# Mutating an antibody against an archaeal HEPN domain protein

A proline, lodged in a helix right beside a tyrosine, marked the middle of the site on this target, an archaeal HEPN domain-containing protein. The binder was an antibody Fv. All structures and binding outcomes here were computed, and none was checked by experiment.

Target: MGPAESQQPDDWHRRGEADLSAAEILLENEGDPQVAAALVQQGVEKHLKGWLLARGWRLIRTHDLQRLLDDASTYEHGLVGYYPLCERLTGFYYLERYPFSVDTPTEDVVLKVLADAREFVEDLLSRSHE

Starting antibody: VH: DVQLQESGPGLVKPSQSLSLTCTVTGYSITSGPGWNWIRQFPGNELEWMGYISSLGDTSYNPSLKSRISITRDTSKNQFFLQLNPVTTEDTATYYCARLDDDSGELAYWGQGTLVTVSA VL: DIKMTQSPSLMSASPGEKVTMTCSASSSVSLFYWYQQKPRSSPKPWIYLTSNLASGVPARFSGSGSGTSYSLTISSMEAEDAATYYCQQFKSGRMTFGAGTKLEIK

Co-folded model of the target and the binder:
């Protein structure tokens, strides 16, 4: 029996930040943009889960960031502007996992998405919760 | 005070493009959760058409997705609706509206502009 | 897409009567709102997040509901409450309005 997923918000934020940092390093070193895009999705997913767990949310296993943002919006109603970003990021997870015969994102696209993701995570972390 | 004002032609011919401008004062369109277009048909039914976020990303009503484009000009603090092509069924009063930062409600509405689509 | 059904489409009430109107969704929604609209005016925020009164809304208004079933109640009808009330849901970056309940004063 494998270990259970952590219920600690800080574990998720730490792993999320590691994913975002890895995406940045990959892009800085001419790494595959599609792999970097998947890491950006994973980083945001983990930060969202950590943020939700800190508010008493019950952990669910999903890679659908719009689904996670629906739950987050019940706690912070001003997050609705991030739905298009979350939809785009969710697509990157499935593209990397399943190599479809479709165009992959360019480096410039992924750099923009990483910057937007960082802004979103910064906004999430700035919202206080007791 | 946040104010939104719709402008554009009141009459458009079928098969052509409808273009509207929302001019925003008192608040930057690069802030806030979403900048929306909503229309109200002659029978008073409301339809959310879509929004553009502070990041410049869009979310559209799926029923309009093949015909709608929402864009912005941050230097003029304006956002735009383009609907192409239009039919007489697109005759409506068009509103622009902003979501509230905290509640997510459509808190600020323009006065609306009537667009008639007819030959 | 989530469909919102408002009932009744039209109703009348005398001053002092309790008024209840309903809104049902075809599936669970995330966020829920009510708007009031009077003739020749844009809709106004009325009740946000199911049960919170928007600024300036009289205390005789209340909202309740969860999941797929929501209601707006006026404890004692006043003439200025005559208007059309729209419900609105938000989920997954998309919004849907109900067709409205027109409330008239007797």
């Amino acid at each position: 029996m494998g270990p259970a997923e952590s219920q600690q918000p800080d574990d998720w934020h730490r792993r999320g930040e590691a994913d975002l940092s890895a995406a940045e390093i990959l892009l800085e070193n001419e790494g595959d943009p599609q792999v970097a895009a998947a890491l950006v999705q994973q980083g945001v997913e983990k930060h969202l889960k950590g943020w939700l767990l800190a508010r008493g949310w019950r952990l669910i296993r999903t890679h659908d960031l719009q689904r996670l943002l629906d739950d987050a919006s019940t706690y912070e109603h001003g997050l609705v502007g991030y739905y298009p970003l979350c939809e785009r990021l969710t697509g990157f997870y499935y593209l990397e996992r399943y190599p479809f015969s479709v165009d992959t994102p360019t480096e410039d696209v992924v750099l923009k998405v990483l910057a937007d993701a960082r802004e979103f995570v910064e906004d999430l972390l700035s919202r206080s919760h007791e | 005070d946040v104010q939104l004002q719709e402008s554009g032609p009141g009459l458009v011919k079928p098969s052509q493009s409808l273009s509207l401008t929302c001019t925003v004062t008192g608040y930057s369109i690069t802030s806030g959760p979403g900048w929306n277009w909503i229309r109200q048909f002659p029978g008073n039914e409301l339809e959310w058409m879509g929004y553009i976020s502070s990041l410049g990303d869009t979310s559209y009503n799926p029923s309009l997705k093949s015909r709608i484009s929402i864009t912005r000009d941050t230097s003029k603090n304006q956002f735009f609706l383009q609907l192409n092509p239009v039919t007489t069924e697109d005759t409506a009063t068009y509103y622009c509206a902003r979501l509230d930062d905290d509640s997510g409600e459509l808190a600020y509405w323009g006065q609306g502009t009537l667009v008639t689509v007819s030959a | 897409d989530i469909k919102m059904t408002q009932s009744p489409s039209l109703m009348s009430a005398s001053p002092g009567e309790k008024v209840t109107m309903t809104c049902s969704a075809s599936s669970s929604v995330s966020l829920f709102y009510w708007y009031q609209q009077k003739p020749r005016s844009s809709p106004k925020p009325w009740i946000y997040l199911t049960s919170n009164l928007a600024s300036g809304v009289p205390a005789r208004f209340s909202g309740s509901g969860s999941g797929t079933s929501y209601s707006l109640t006026i404890s004692s009808m006043e003439a200025e409450d005559a208007a059309t009330y729209y419900c609105q849901q938000f989920k997954s970056g998309r919004m849907t309005f109900g067709a409205g309940t027109k409330l008239e004063i007797k």

H: and L: mark the antibody's heavy and light chains, each numbered sequentially, and unprefixed residues belong to the target. At the start, CDR-H2 lay across Pro84, while CDR-L3 covered Val80 and Tyr83 and hydrogen-bonded to Gln66 and Asp70. Each design was made from, and compared with, the best so far: the incumbent.

## H:T58H and L:G93D

Honestly, this double mutant looked like a step backward in the prediction. Position H:58 only grazed Pro84 with either side chain. L:Asp93 leaned on Tyr83, which the glycine had just brushed, but L:Ser92 lost its backbone hydrogen bond to Gln66 and H:Pro33 left Val80. The larger residue may have disturbed CDR-L3, though either mutation could have been responsible. Both were dropped.

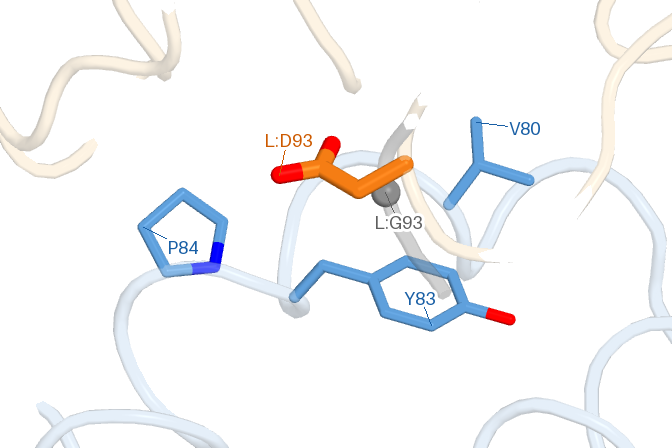
L:G93D near Val80, Tyr83 and Pro84, with the old side chain in gray, the new in orange and target residues in blue. Dashes in these pictures mark polar contacts in a single prediction; some don't hold up in repeat predictions, and the text doesn't count them.

## L:F90L and L:S92R

With these mutations, the antibody was predicted to bind far more readily. L:Leu90 covered Val80 and Tyr83, as the phenylalanine had. L:Arg92 kept the serine's backbone hydrogen bonds and traded its side-chain bond to Asp70 for one to Gln66, plus a salt bridge with Asp64. A long, positive side chain plausibly suited this acidic edge, although the mutations were not tested apart. The pair became the incumbent.

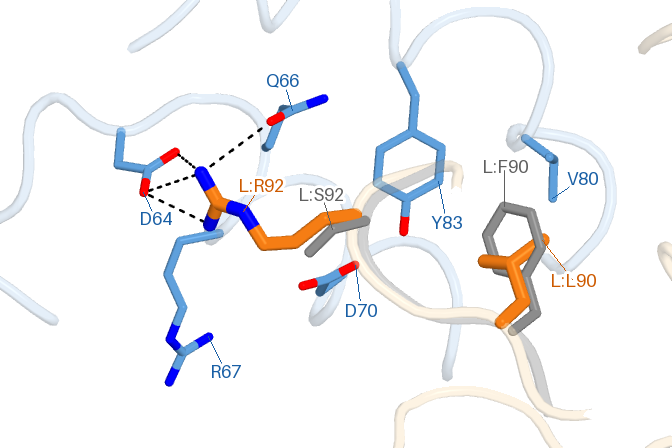
L:S92R and L:F90L with Asp64, Gln66, Asp70, Val80 and Tyr83.

## L:R92K and L:R94N

Predicted affinity after these mutations turned out far lower. L:Lys92 still paired with Asp64 but lost the side-chain hydrogen bond to Gln66. L:Asn94, in CDR-L3 too, gave up the arginine's salt bridge with Glu87 and found no steady partner. Heavy-chain contacts with Val80 and Gly81 also slipped, so the cost could not be pinned on one change. Both arginines stayed.

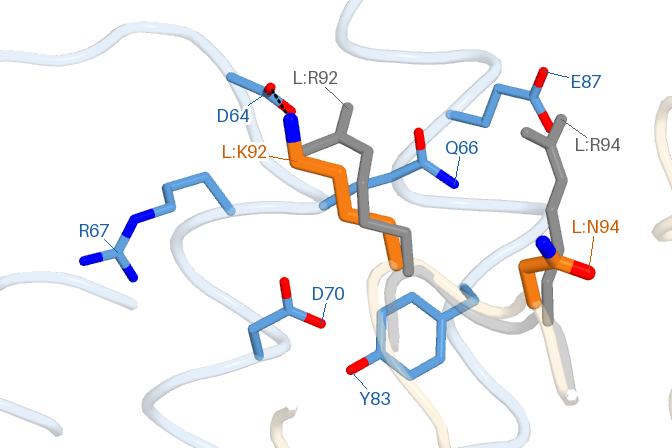
L:R92K and L:R94N with Asp64, Gln66, Asp70 and Glu87.

## H:Y51W

The H:Y51W mutant looked like an improvement in the model. In CDR-H2, the tyrosine had touched Val80 and Pro84 and hydrogen-bonded to the Val80 backbone. Tryptophan gave up that bond and spread across Gly81, Tyr83 and Pro84, while H:Ser59 gained a hydrogen bond to Glu87. Nonpolar contact seemed to matter more here than the hydroxyl. The mutation joined the incumbent.

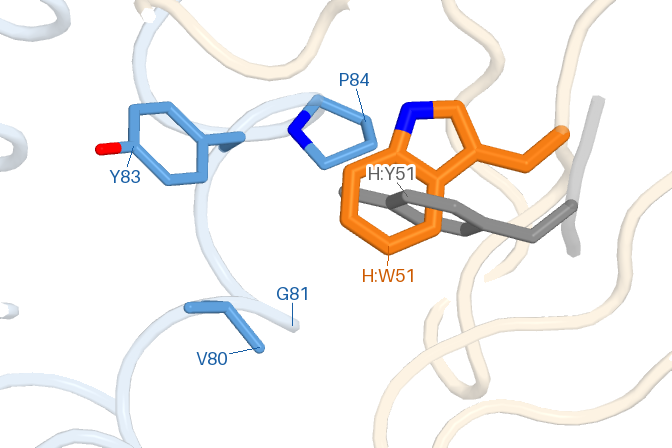
H:Y51W beside Val80, Gly81, Tyr83 and Pro84.

## L:G93R and L:R94V

Carrying these mutations, the antibody was expected to bind far less readily. L:Gly93 had sat at the edge of Tyr83, and L:Arg94 had paired with Glu87. The mutant could not be placed reliably on the target, so its contacts offered no explanation. The incumbent stood.

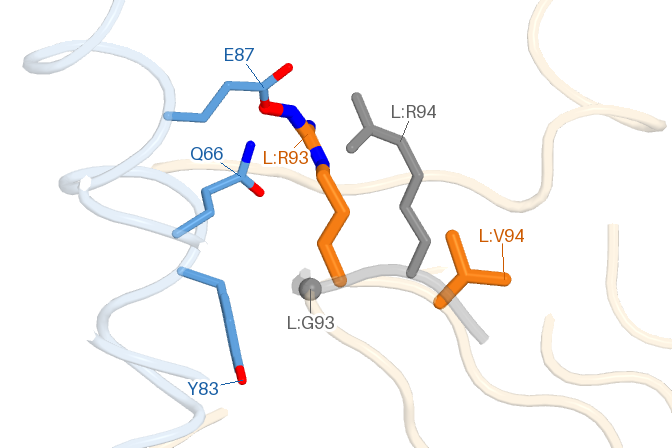
L:G93R and L:R94V near Gln66, Tyr83 and Glu87.

## H:W51M

Computed affinity following H:W51M was about unchanged. Methionine held on to Pro84 but lost Gly81 and Tyr83, while L:Leu90 picked up Val80. A nonpolar side chain against the proline was apparently enough, even without a ring. Tryptophan was retained.

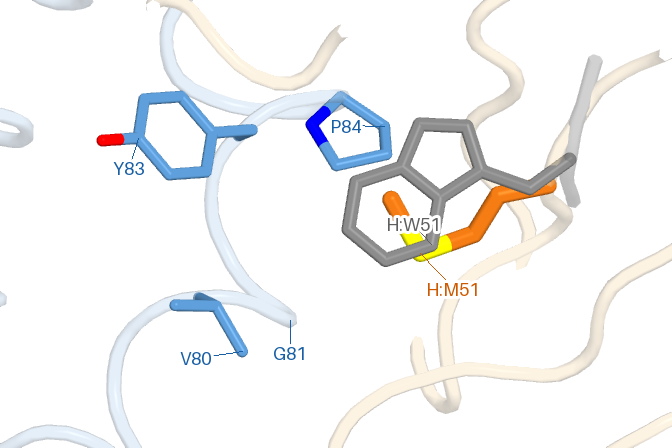
H:W51M beside Gly81, Tyr83 and Pro84.

## L:S30G

Honestly, the modelled L:S30G mutant looked like a wash. Glycine removed a hydrogen bond from CDR-L1 to the Asp70 backbone, and neighboring L:Leu31 gained contact with His77. The bond seemed dispensable, but with nothing gained overall, serine stayed.

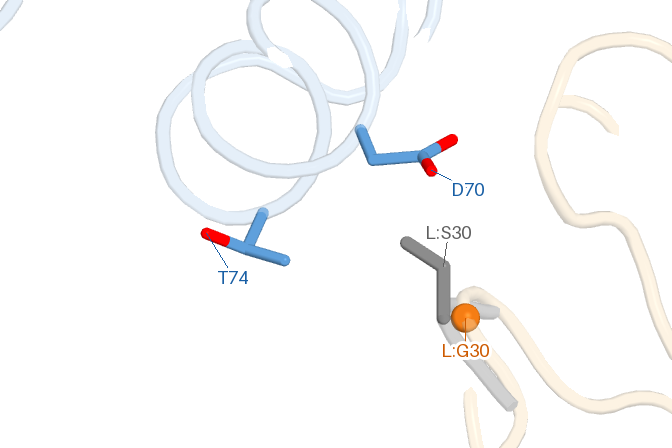
L:S30G near Asp70 and Thr74.

## H:L55H

With H:L55H, the antibody was predicted to bind much as before. This CDR-H2 position kept its contact with Asp116 and its backbone hydrogen bond to Lys112, while exchanging contact with Tyr82 for a hydrogen bond to Glu119. The trade was apparently even, and leucine remained.

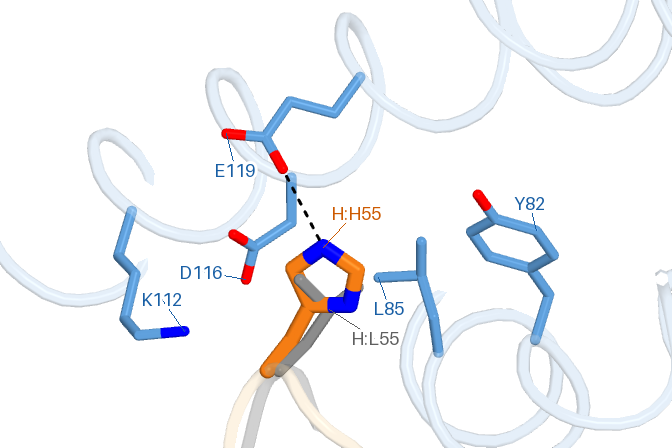
H:L55H among Tyr82, Lys112, Asp116 and Glu119.

## H:D101E

Predicted affinity after H:D101E came out about the same. Either acid in this CDR-H3 position only skimmed Gly78, so the extra length found no use. H:Asp102 lost a backbone hydrogen bond to Gly78 at no evident cost. The mutation was not kept.

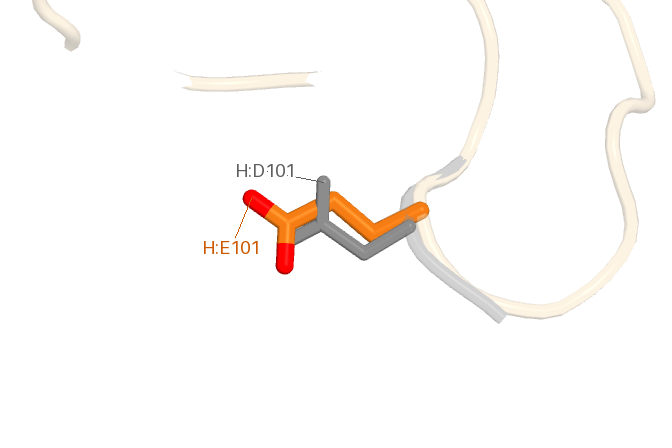
H:D101E, with no target residue close enough to draw.

## L:K91R

The L:K91R mutant looked like neither gain nor loss in the model. Both side chains stayed at the fringe of Asp70. Next door, L:Arg92 gained a salt bridge with Asp70, but lost its side-chain bond to Gln66 and approached the like-charged Arg67. Those shifts may have cancelled, and the incumbent held.

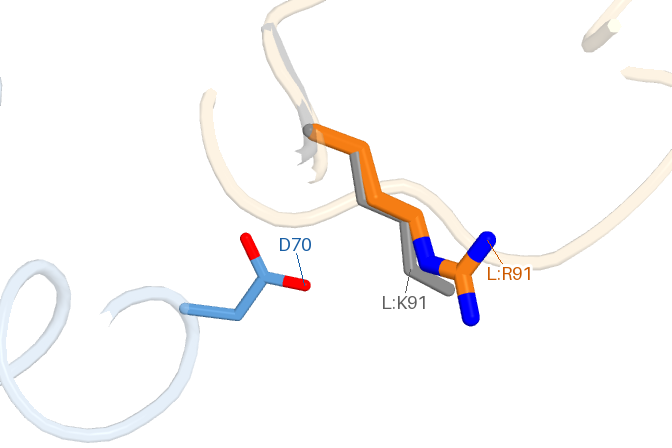
L:K91R near Asp70.

## L:L49I and L:R94V

Given these mutations, the antibody was expected to bind about as before. In CDR-L2, isoleucine rested against His77 just as leucine had. L:Val94 lost the salt bridge with Glu87, which therefore seemed nonessential. That cast suspicion on L:G93R in the earlier pairing with L:R94V. Neither mutation was carried forward.

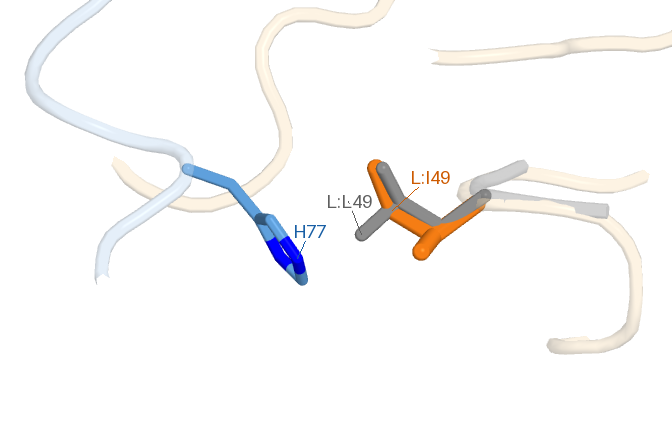
L:L49I against His77.

## H:D57Y and L:L31M

Computed affinity following this pair turned out higher. In CDR-H2, H:Asp57 had formed a salt bridge with Arg88 but sat close to the like-charged Asp116. Tyrosine kept the contacts with Pro84 and Leu85, lay along Arg88 and Val113, and hydrogen-bonded to Asp116. In CDR-L1, L:Met31 settled against Val80, which leucine had scarcely reached. Relieved repulsion and fuller packing could both have helped, and the pair entered the incumbent together.

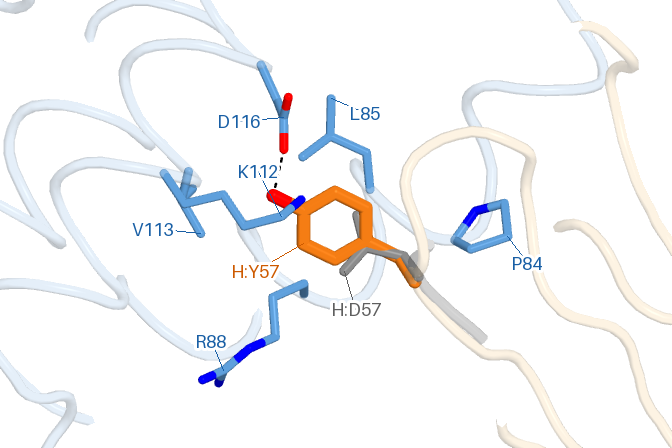
H:D57Y among Pro84, Leu85, Arg88, Val113 and Asp116.

## H:S59Y and L:R92F

Honestly, this mutant looked like a setback in the prediction. H:Tyr59 traded the serine's hydrogen bond to Glu87 for packing against Gln66, Tyr83, Pro84 and Glu87. L:Phe92 lay against Arg67 and Asp70, without the Asp64 salt bridge or the bonds to Gln66. Both H:Trp51 and L:Leu90 lost Tyr83. The new rings seemed a poor exchange for polar bonds, but neither was tested alone or kept.

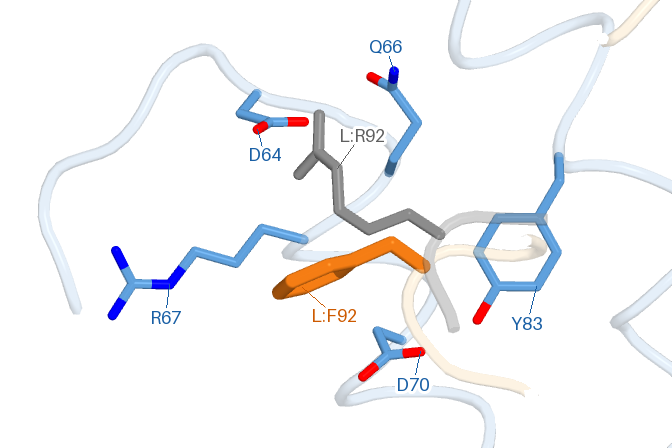
L:R92F near Asp64, Gln66, Arg67 and Asp70.

## L:G93V

With L:G93V, the antibody was predicted to bind less readily. Valine touched Gln66, Tyr83 and Pro84 and made a backbone hydrogen bond to Gln66, where glycine had contributed little. However, L:Arg92 lost its hydrogen bonds to Gln66, and H:Trp51 lost Gly81. Every design replacing this glycine fared worse, suggesting that the loop needed its small size or backbone freedom. Glycine stayed.

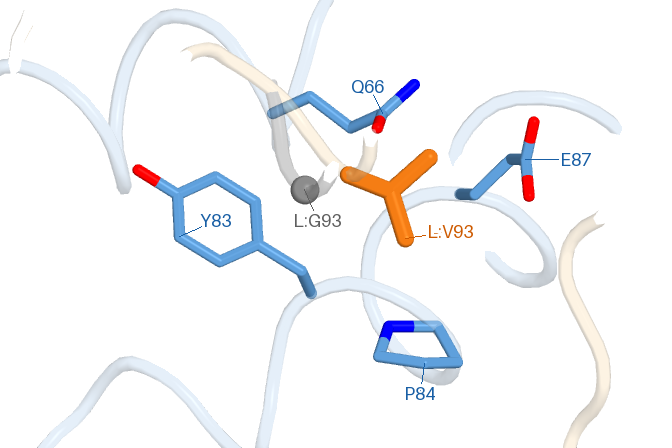
L:G93V beside Gln66, Tyr83, Pro84 and Glu87.

## What the target wanted

The best design carried H:Y51W, H:D57Y, L:L31M, L:F90L and L:S92R. Its interface was confidently modelled, and its predicted binding was far better than at the start.

Final antibody: VH: DVQLQESGPGLVKPSQSLSLTCTVTGYSITSGPGWNWIRQFPGNELEWMGWISSLGYTSYNPSLKSRISITRDTSKNQFFLQLNPVTTEDTATYYCARLDDDSGELAYWGQGTLVTVSA VL: DIKMTQSPSLMSASPGEKVTMTCSASSSVSMFYWYQQKPRSSPKPWIYLTSNLASGVPARFSGSGSGTSYSLTISSMEAEDAATYYCQQLKRGRMTFGAGTKLEIK

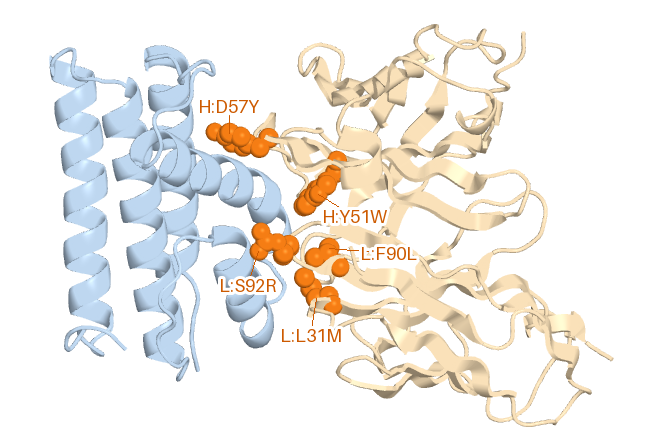
The final complex, with the target pale blue, the antibody pale orange and the mutated side chains as orange spheres.

The predictions favored nonpolar cover over Val80, Tyr83 and Pro84, with tryptophan or methionine at H:51, leucine at L:90 and methionine at L:31. On one flank they favored tyrosine at H:57, reaching from Leu85 to Asp116. On the other they favored arginine at L:92, engaging Asp64 and Gln66. Apart from H:51, those preferences came from paired mutations.

The changes tried at H:55, H:101, L:30, L:49 and L:91 made little difference, and the salt bridge from L:94 appeared optional. The models argued for keeping L:Gly93, and more tentatively for avoiding an acid beside Asp116, lysine or phenylalanine at L:92, and a bulky ring at H:59.